# Substitutions in a nanobody against an Alicyclobacillus sendaiensis protein

The target was the Rho termination factor N-terminal domain-containing protein from Alicyclobacillus sendaiensis.

Target sequence: MRIFARQALRFDHPQKAEAPVFVRALDFSDVPDWVAESTMFKWAEEEGTVMRVDSKADEVKAENAAADPELKALRATAKELGIPGYTKMSKEQLTQAIEAAKAS

Starting nanobody, numbered sequentially along the chain: QVQLQESGGGLVQAGGSLRLSCAKSGRTSSISAMGWFRQAPGKEREFVAAIELKYLYANYADSVKGRFTILRDKGMNTAYLQMNSLEPEDTAVYYCAAGRYYLRYSDGYDFWGQGTQVTVSS

Folding the sequences together gives this model.
Amino acid sequence: MRIFARQALRFDHPQKAEAPVFVRALDFSDVPDWVAESTMFKWAEEEGTVMRVDSKADEVKAENAAADPELKALRATAKELGIPGYTKMSKEQLTQAIEAAKAS
Amino acid sequence: QVQLQESGGGLVQAGGSLRLSCAKSGRTSSISAMGWFRQAPGKEREFVAAIELKYLYANYADSVKGRFTILRDKGMNTAYLQMNSLEPEDTAVYYCAAGRYYLRYSDGYDFWGQGTQVTVSS
């Protein structure tokens, strides 16, 4: 089974019949089919942290999700704080501007 | 106007697992991030994990990376902290936090829960 994970995750077998499976953040992994029966997988799939990659469309969706979610989160915060020019800032510039705005 | 209710704490053996939950209620439409902090006796409160609710970006303290996982529910009303491979050093009161802004490692969150005790025995 091919999956994409937004976070590093550990999947435990429901009956402890297999060794745990580990996957990396923002990456594709080939995992045993029993991973779909794990509590962590069911939970992470429901909330969107993991997805099955069964098609070209799934692959494109996963690649888009891998495209720098930290930057997206920082931009959303900077927008809410009214930081000018936030759409053109790097992650480090955004982090510094956000911390400065919170300190005021 | 925002209330946070933690649950899931307790006593566990070293190497064991716990899952903490934090439900937000009240006027929560402006909440964009939820996180977990902890405080051991005689120590400063420290960052554990945070998640930005829309993009699902999660960040962790180095001491818990690979052992703890922060997730949220589909409705964005509950944050979960899955704690695996627990060690005695993880013993602390765990506090849920929520904010209008995603804050990287900062404890400047706007709203705080009452805390839940996690005790890890040898």

Nothing was measured experimentally; all structures and binding effects were computational predictions.

Mutant 1. Introducing S106N into the binder's CDR3 greatly increased its predicted affinity. Asparagine, like serine, only grazed target E99. The gains lay nearby, where binder Y102 formed a hydrogen bond to target E70, and both Y102 and binder R104 settled against that glutamate. The substitution may therefore have acted through the shape of the loop. This mutant became the parent.

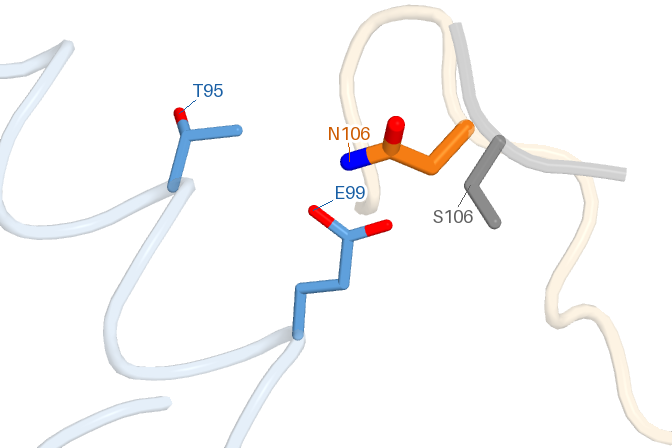
S106N near target T95 and E99, with the old side chain gray, the new one orange and target residues blue. In every panel, a dashed line is a polar contact in that particular model; only those that persist from model to model count as bonds in the text.

Mutant 2. Compared with the parent, L103M in CDR3 gave about the same computed binding. Leucine had rested against target K102, and the more flexible methionine kept that contact while also reaching target I98. Either nonpolar side chain seemed to suit this helical surface, and the parent was retained.

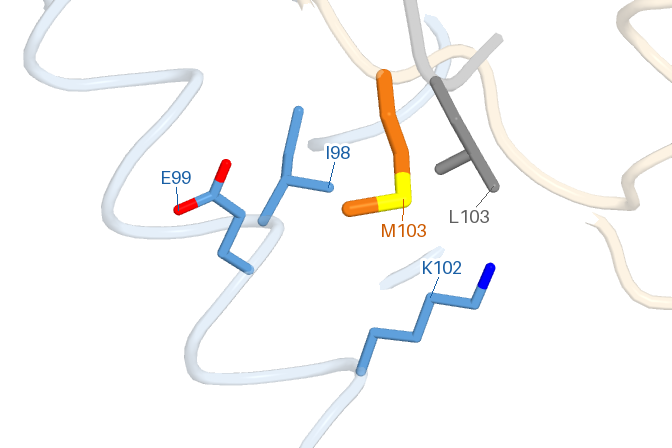
L103M beside target I98, E99 and K102.

Mutant 3. Following Y102L in CDR3, the complex showed severely impaired binding in the prediction. Tyrosine had lain against target E70, A73 and L74 and hydrogen-bonded to E70. Leucine has neither the flat ring nor the hydroxyl, which might explain the loss, but the mutant could not be placed reliably on the target. It was discarded.

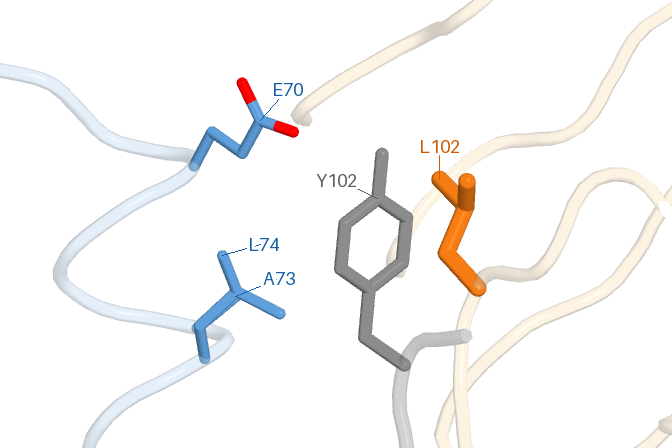
Y102L with target E70, A73 and L74.

Mutant 4. When E52N and Y55F were put into CDR2 together, predicted affinity fell sharply. In the parent, binder E52 touched target A73, while binder Y55 lay against target P69, K72 and A73 and made a backbone hydrogen bond to target R6. The pair removed a charge and a hydroxyl, but the mutant's position was uncertain and neither change could be blamed alone. Both were dropped.

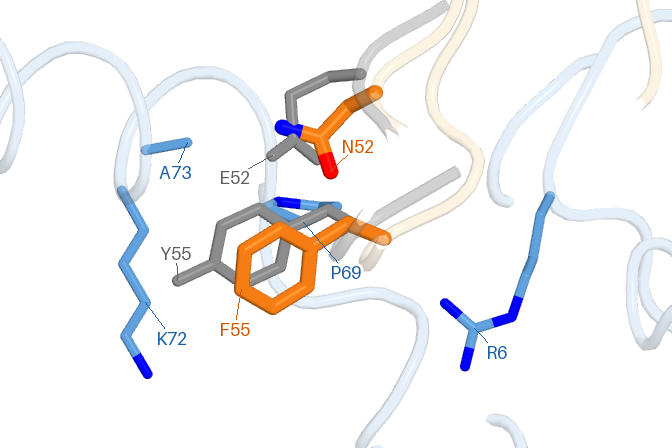
E52N and Y55F near target R6, P69, K72 and A73.

Mutant 5. Engineered into the parent, G99S in CDR3 tightened modelled binding. Glycine had made no lasting contact, and serine just brushed target K102. So light a touch hardly explains the gain; serine, which allows fewer backbone conformations than glycine, may have steadied the base of the loop. This mutant became the parent.

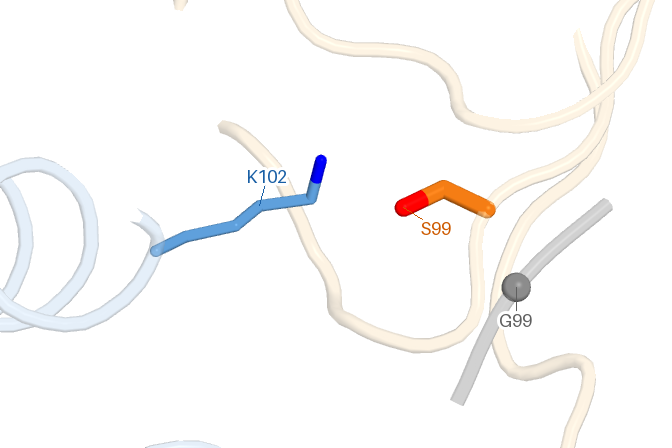
G99S near target K102.

Mutant 6. Introducing E52F into CDR2 greatly decreased predicted affinity. Phenylalanine kept the glutamate's contact with target A73 and added target A76, but elsewhere binder D110 lost a salt bridge to target K102. The bulky ring may have shifted the binder on the target, at a cost that the added nonpolar contact did not repay. E52 was kept.

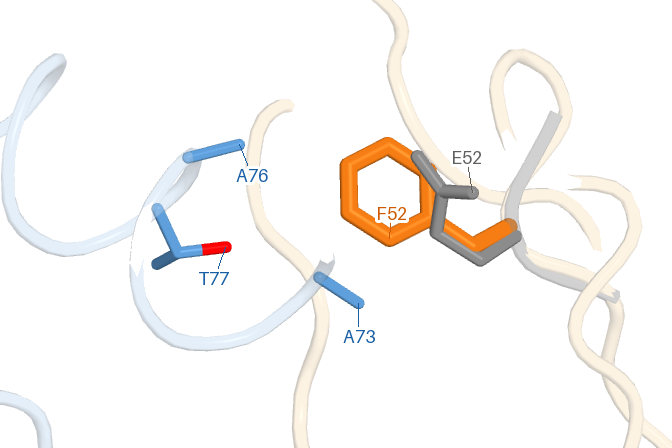
E52F beside target A73, A76 and T77.

Mutant 7. Relative to the parent, L56I in CDR2 with D107S in CDR3 gave better computed binding. Isoleucine kept leucine's contacts with target R6 and G48 and added T49, all in target loops. Neither residue at binder position 107 made steady contact, although binder R104 now met target K91. A closer fit at 56 or the removal of a negative charge at 107 could have helped, and the two effects were not separated. Both substitutions passed into the new parent.

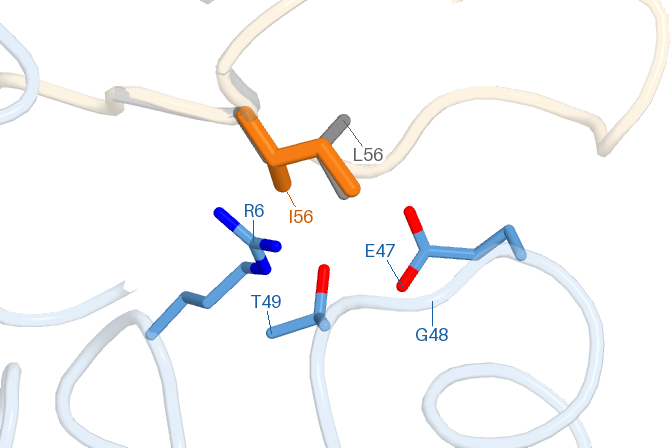
L56I with target R6, E47, G48 and T49.

Mutant 8. Following Y55D in CDR2, predicted binding was much weaker. Aspartate preserved the backbone hydrogen bond to target R6 and the contact with target K72 but lost target A73, and binder R104 left target K91. Even next to a lysine, a short acidic side chain was apparently a poor replacement for a ring lying across the helix. The parent stayed.

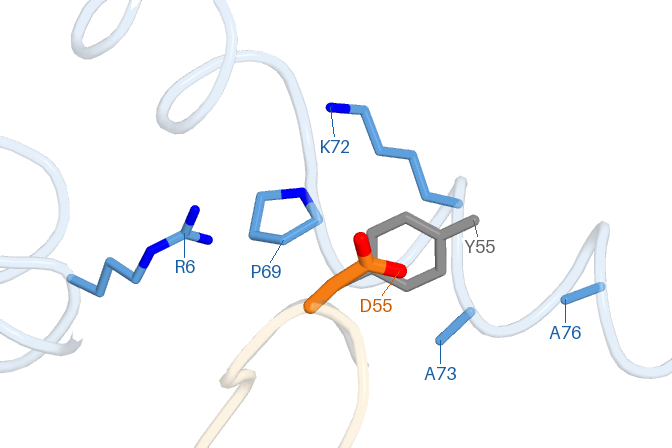
Y55D near target R6, K72 and A73.

Mutant 9. When I56V in CDR2 and Y105G in CDR3 were put into the binder, expected affinity dropped steeply. The shorter valine kept target R6 but no longer reached G48 or T49. Glycine gave up the tyrosine's hydrogen bond to target E92 and its contact with target T95. New contacts, including binder K74 with target E47, did not compensate. Either truncation could have been responsible, and neither was kept.

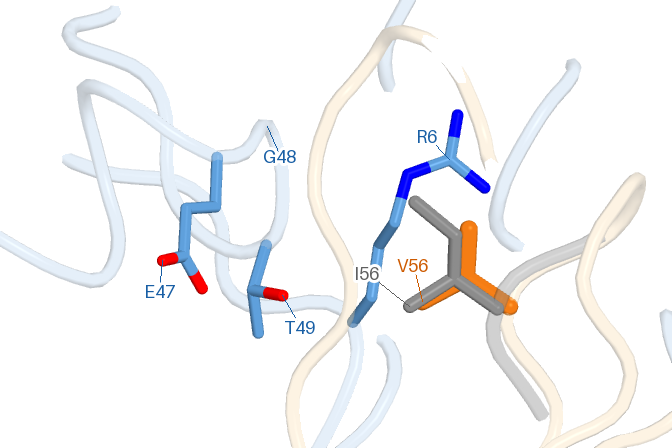
I56V with target R6, G48 and T49.

Mutant 10. Engineered into the parent's CDR3, Y102P greatly loosened predicted binding, and no dependable binding orientation emerged. Besides its side-chain contacts with target E70, A73 and L74, the tyrosine had made a backbone hydrogen bond to target T77. Proline lacks the aromatic ring, restricts the backbone and has no amide hydrogen to donate, any of which could have disrupted this site. It was rejected.

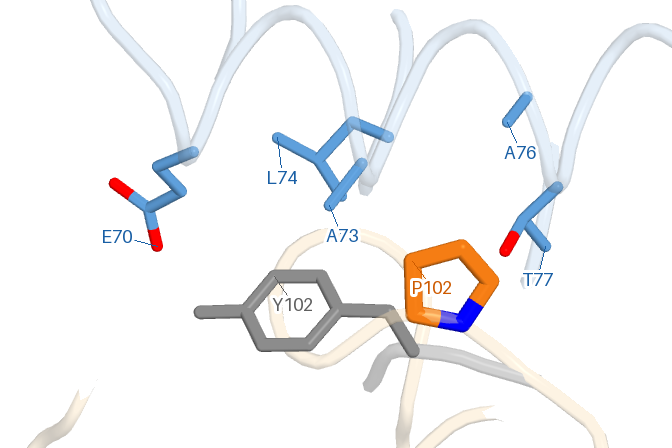
Y102P, laid onto the parent's pose, with target E70, A73, L74 and T77.

Mutant 11. Introducing Y55F and Y57K into CDR2 lowered predicted affinity by a large margin. In the parent, these tyrosines covered neighbouring parts of one target helix, Y55 at K72 and A73 and Y57 at P69 and E70. Lysine might have been expected to pair with target E70, but the mutant's placement was too uncertain to show this or to apportion the loss. Both tyrosines were retained.

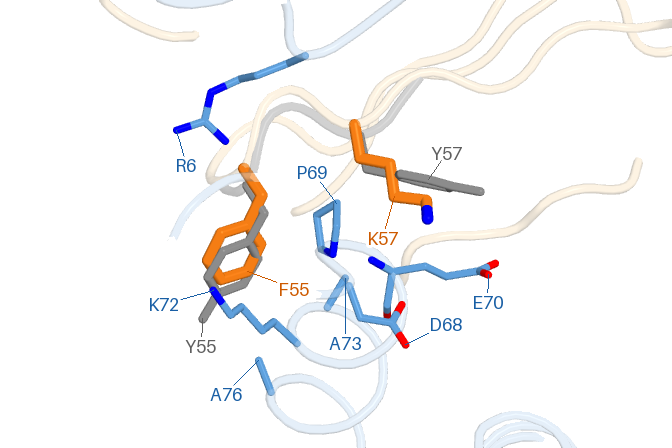
Y55F and Y57K, laid onto the parent's pose, near target P69, E70, K72 and A73.

Mutant 12. Set against the parent, Y105L with G108R in CDR3 was computed to bind far worse. Binder Y105 had engaged target E92 and T95, and binder G108 had skimmed target K102. A large, positive arginine could have crowded the loop or been repelled by that lysine, but with no trustworthy model of the complex this remained conjecture. The pair was dropped.

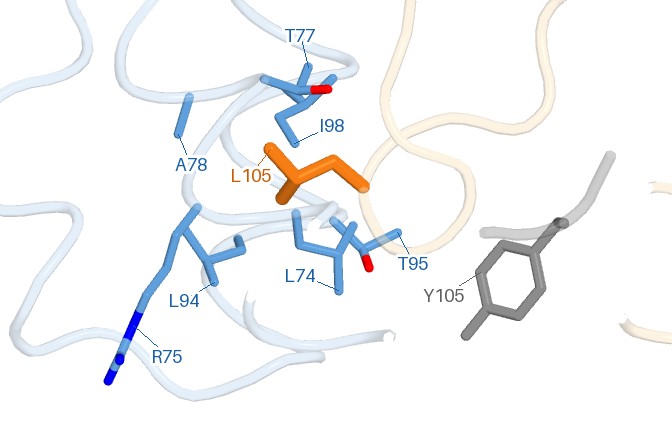
Y105L, laid onto the parent's pose, near target L74, L94, T95 and I98.

Mutant 13. Following Y105L alone, predicted binding was essentially unchanged. Leucine lost the contacts with target E92 and T95, and the interface rearranged. Binder L103 moved from target K102 to T95 and I98, binder R104 lost its salt bridge to target E70, and binder Y57 gained a hydrogen bond to that glutamate. The tyrosine at 105 thus seemed replaceable, which implicated G108R, alone or in combination, in the previous loss. The parent was kept.

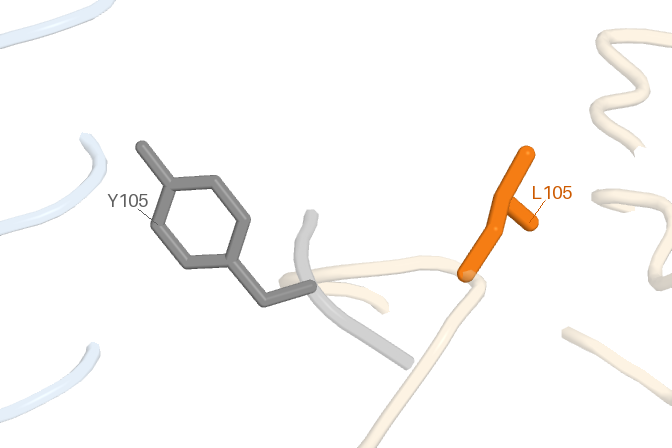
Y105L, with the parent laid onto the mutant's pose and no target residue close enough to be drawn.

Mutant 14. When Y57Q in CDR2 and L103T in CDR3 were put into the binder, modelled affinity fell heavily. Glutamine kept target E70 but lost P69, while threonine traded target K102 for a hydrogen bond to target E99. Binder S107 gained a backbone hydrogen bond to target K102, and binder I56 slipped off target T49. The new polar bonds apparently did not repay the lost packing, though the cost could not be assigned to either substitution. Neither was carried forward.

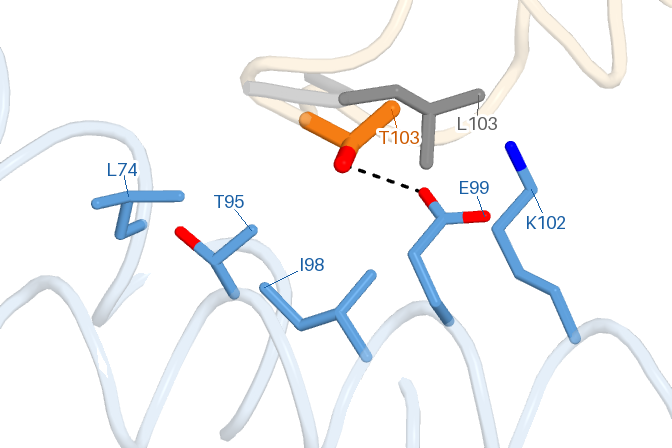
L103T beside target I98, E99 and K102.

Mutant 15. Engineered into CDR3, Y102V loosened predicted binding. Valine touched only target A73, giving up L74 and the hydrogen bonds to E70 and T77. Binder Y101 also lost target E80, and binder R104 lost target E70. Together with the leucine and proline mutants, this suggested that nonpolar character alone was insufficient here, although the contacts did not explain why valine cost less than those two. Y102 stayed.

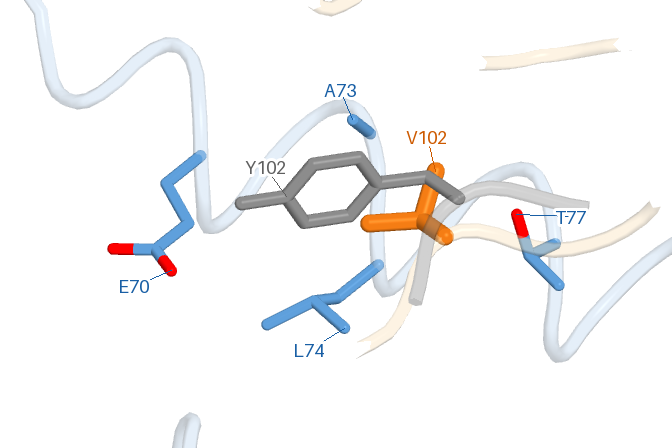
Y102V with target E70, A73, L74 and T77.

Mutant 16. Introducing Y55S into CDR2 sharply reduced predicted affinity. The backbone hydrogen bond to target R6 survived, but serine reached neither K72 nor A73 on the target. As with aspartate, the main-chain bond was not enough, pointing to the ring's coverage of the helix as the important feature. The mutant was discarded.

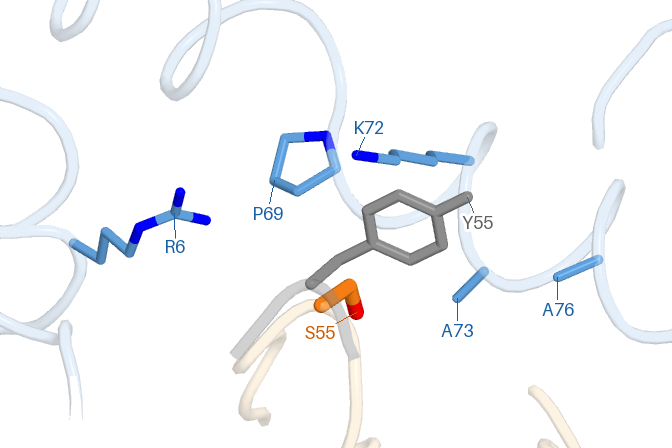
Y55S near target R6, K72 and A73.

Mutant 17. Compared with the parent, R104N with G108Q in CDR3 gave weaker computed binding. Arginine had formed salt bridges with target E70 and E92 and lain against T95 and K91, despite the like charge of that lysine. Asparagine made only a hydrogen bond to E70, and binder Y102 lost its hold on the same glutamate. Glutamine, like glycine, merely grazed target K102. Losing the long, charged side chain was a plausible cause, but it was not tested alone. The parent was unchanged.

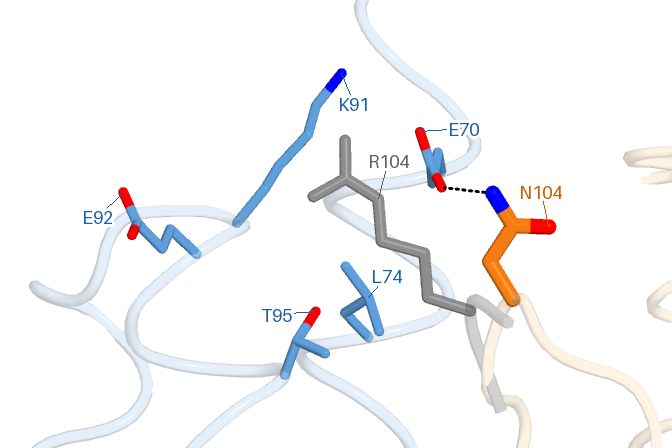
R104N among target E70, K91, E92 and T95.

Mutant 18. Following E52N and Y55F, now made in the current parent's CDR2, predicted binding was again severely impaired. This time contacts could be read: asparagine had only a faint touch with target A73, while phenylalanine kept the tyrosine's contacts and added target A76. Binder R72 gained a salt bridge to target E47, and binder R104 left target K91. These modest shifts did not account for so large a loss. Both substitutions were dropped.

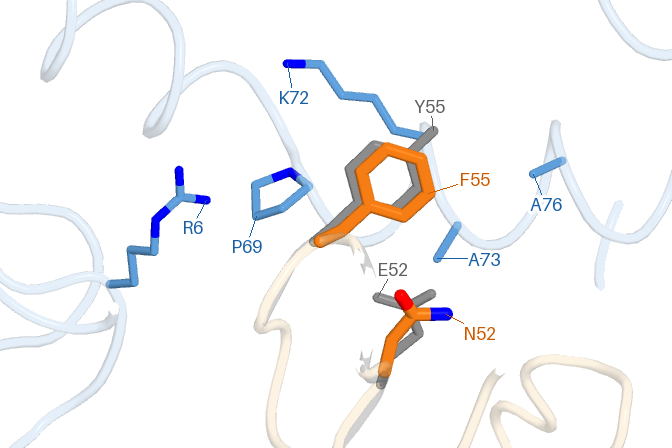
E52N and Y55F near target R6, K72, A73 and A76.

Mutant 19. When Y55W was put into CDR2, predicted affinity held about level. Tryptophan preserved the backbone hydrogen bond to target R6 and the contacts with K72 and A73, and spread to P69 and A76. A large aromatic side chain seemed to suit this site, but the extra coverage brought no clear gain, so the parent was retained.

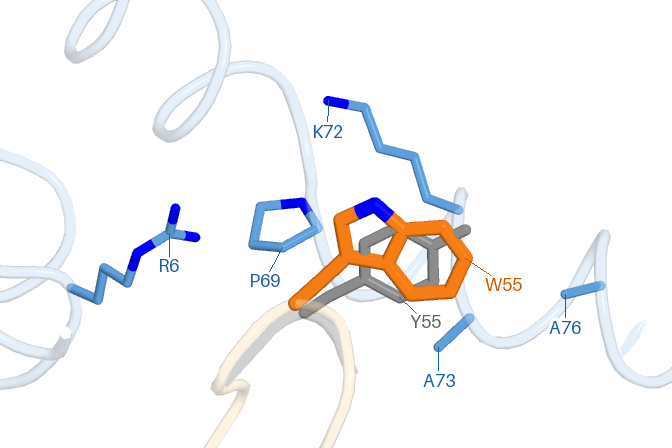
Y55W with target R6, P69, K72, A73 and A76.

The best design overall was mutant 7, which carried L56I, G99S, S106N and D107S. It had a confidently modelled interface and was predicted to bind far better than the starting nanobody.

Final sequence: QVQLQESGGGLVQAGGSLRLSCAKSGRTSSISAMGWFRQAPGKEREFVAAIELKYIYANYADSVKGRFTILRDKGMNTAYLQMNSLEPEDTAVYYCAASRYYLRYNSGYDFWGQGTQVTVSS

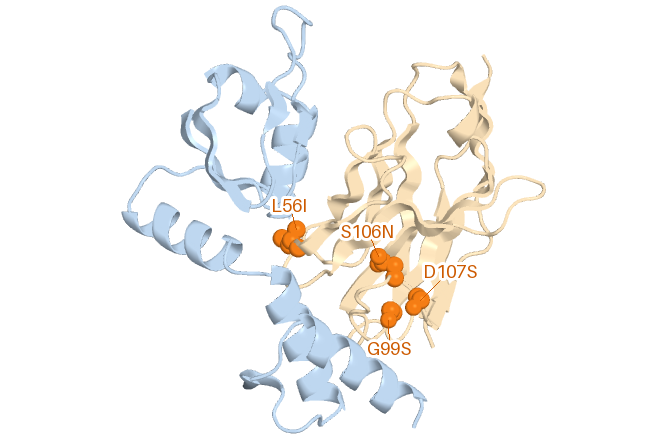
The final complex, with the target pale blue, the binder pale orange and the side chains that differ from the start as orange spheres.

For this target, the predictions favored aromatic side chains along the helix running from P69 to L81. Binder position 102 did best with tyrosine, which covered target A73 and L74 and hydrogen-bonded to E70. Binder position 55 accepted tyrosine or tryptophan over target K72 and A73. Binder Y57 and R104 were worth keeping beside target E70, and I56 beside target G48 and T49, although the evidence for each came from paired substitutions. Leucine and methionine served equally at binder position 103, as did tyrosine and leucine at 105. S99 and N106 helped while making little direct contact, perhaps by shaping CDR3.

Other contacts were never varied, so their preferences remained unknown. Binder Y101 lay against target T77, E80, L81 and K102. In the framework, binder R19, T69, L71 and Q82 covered the target surface formed by M40, W43, E47 and T49, while Y60 and the backbone of I70 hydrogen-bonded to target Q7, and R72 to the backbone of target E47.

The predictions argued against small polar residues at binder position 55, aliphatic residues or proline at 102, phenylalanine in place of E52 and, less certainly, arginine at 108. They favored preserving the central tyrosines and adjusting the residues around them, since an added contact did not by itself mean tighter predicted binding.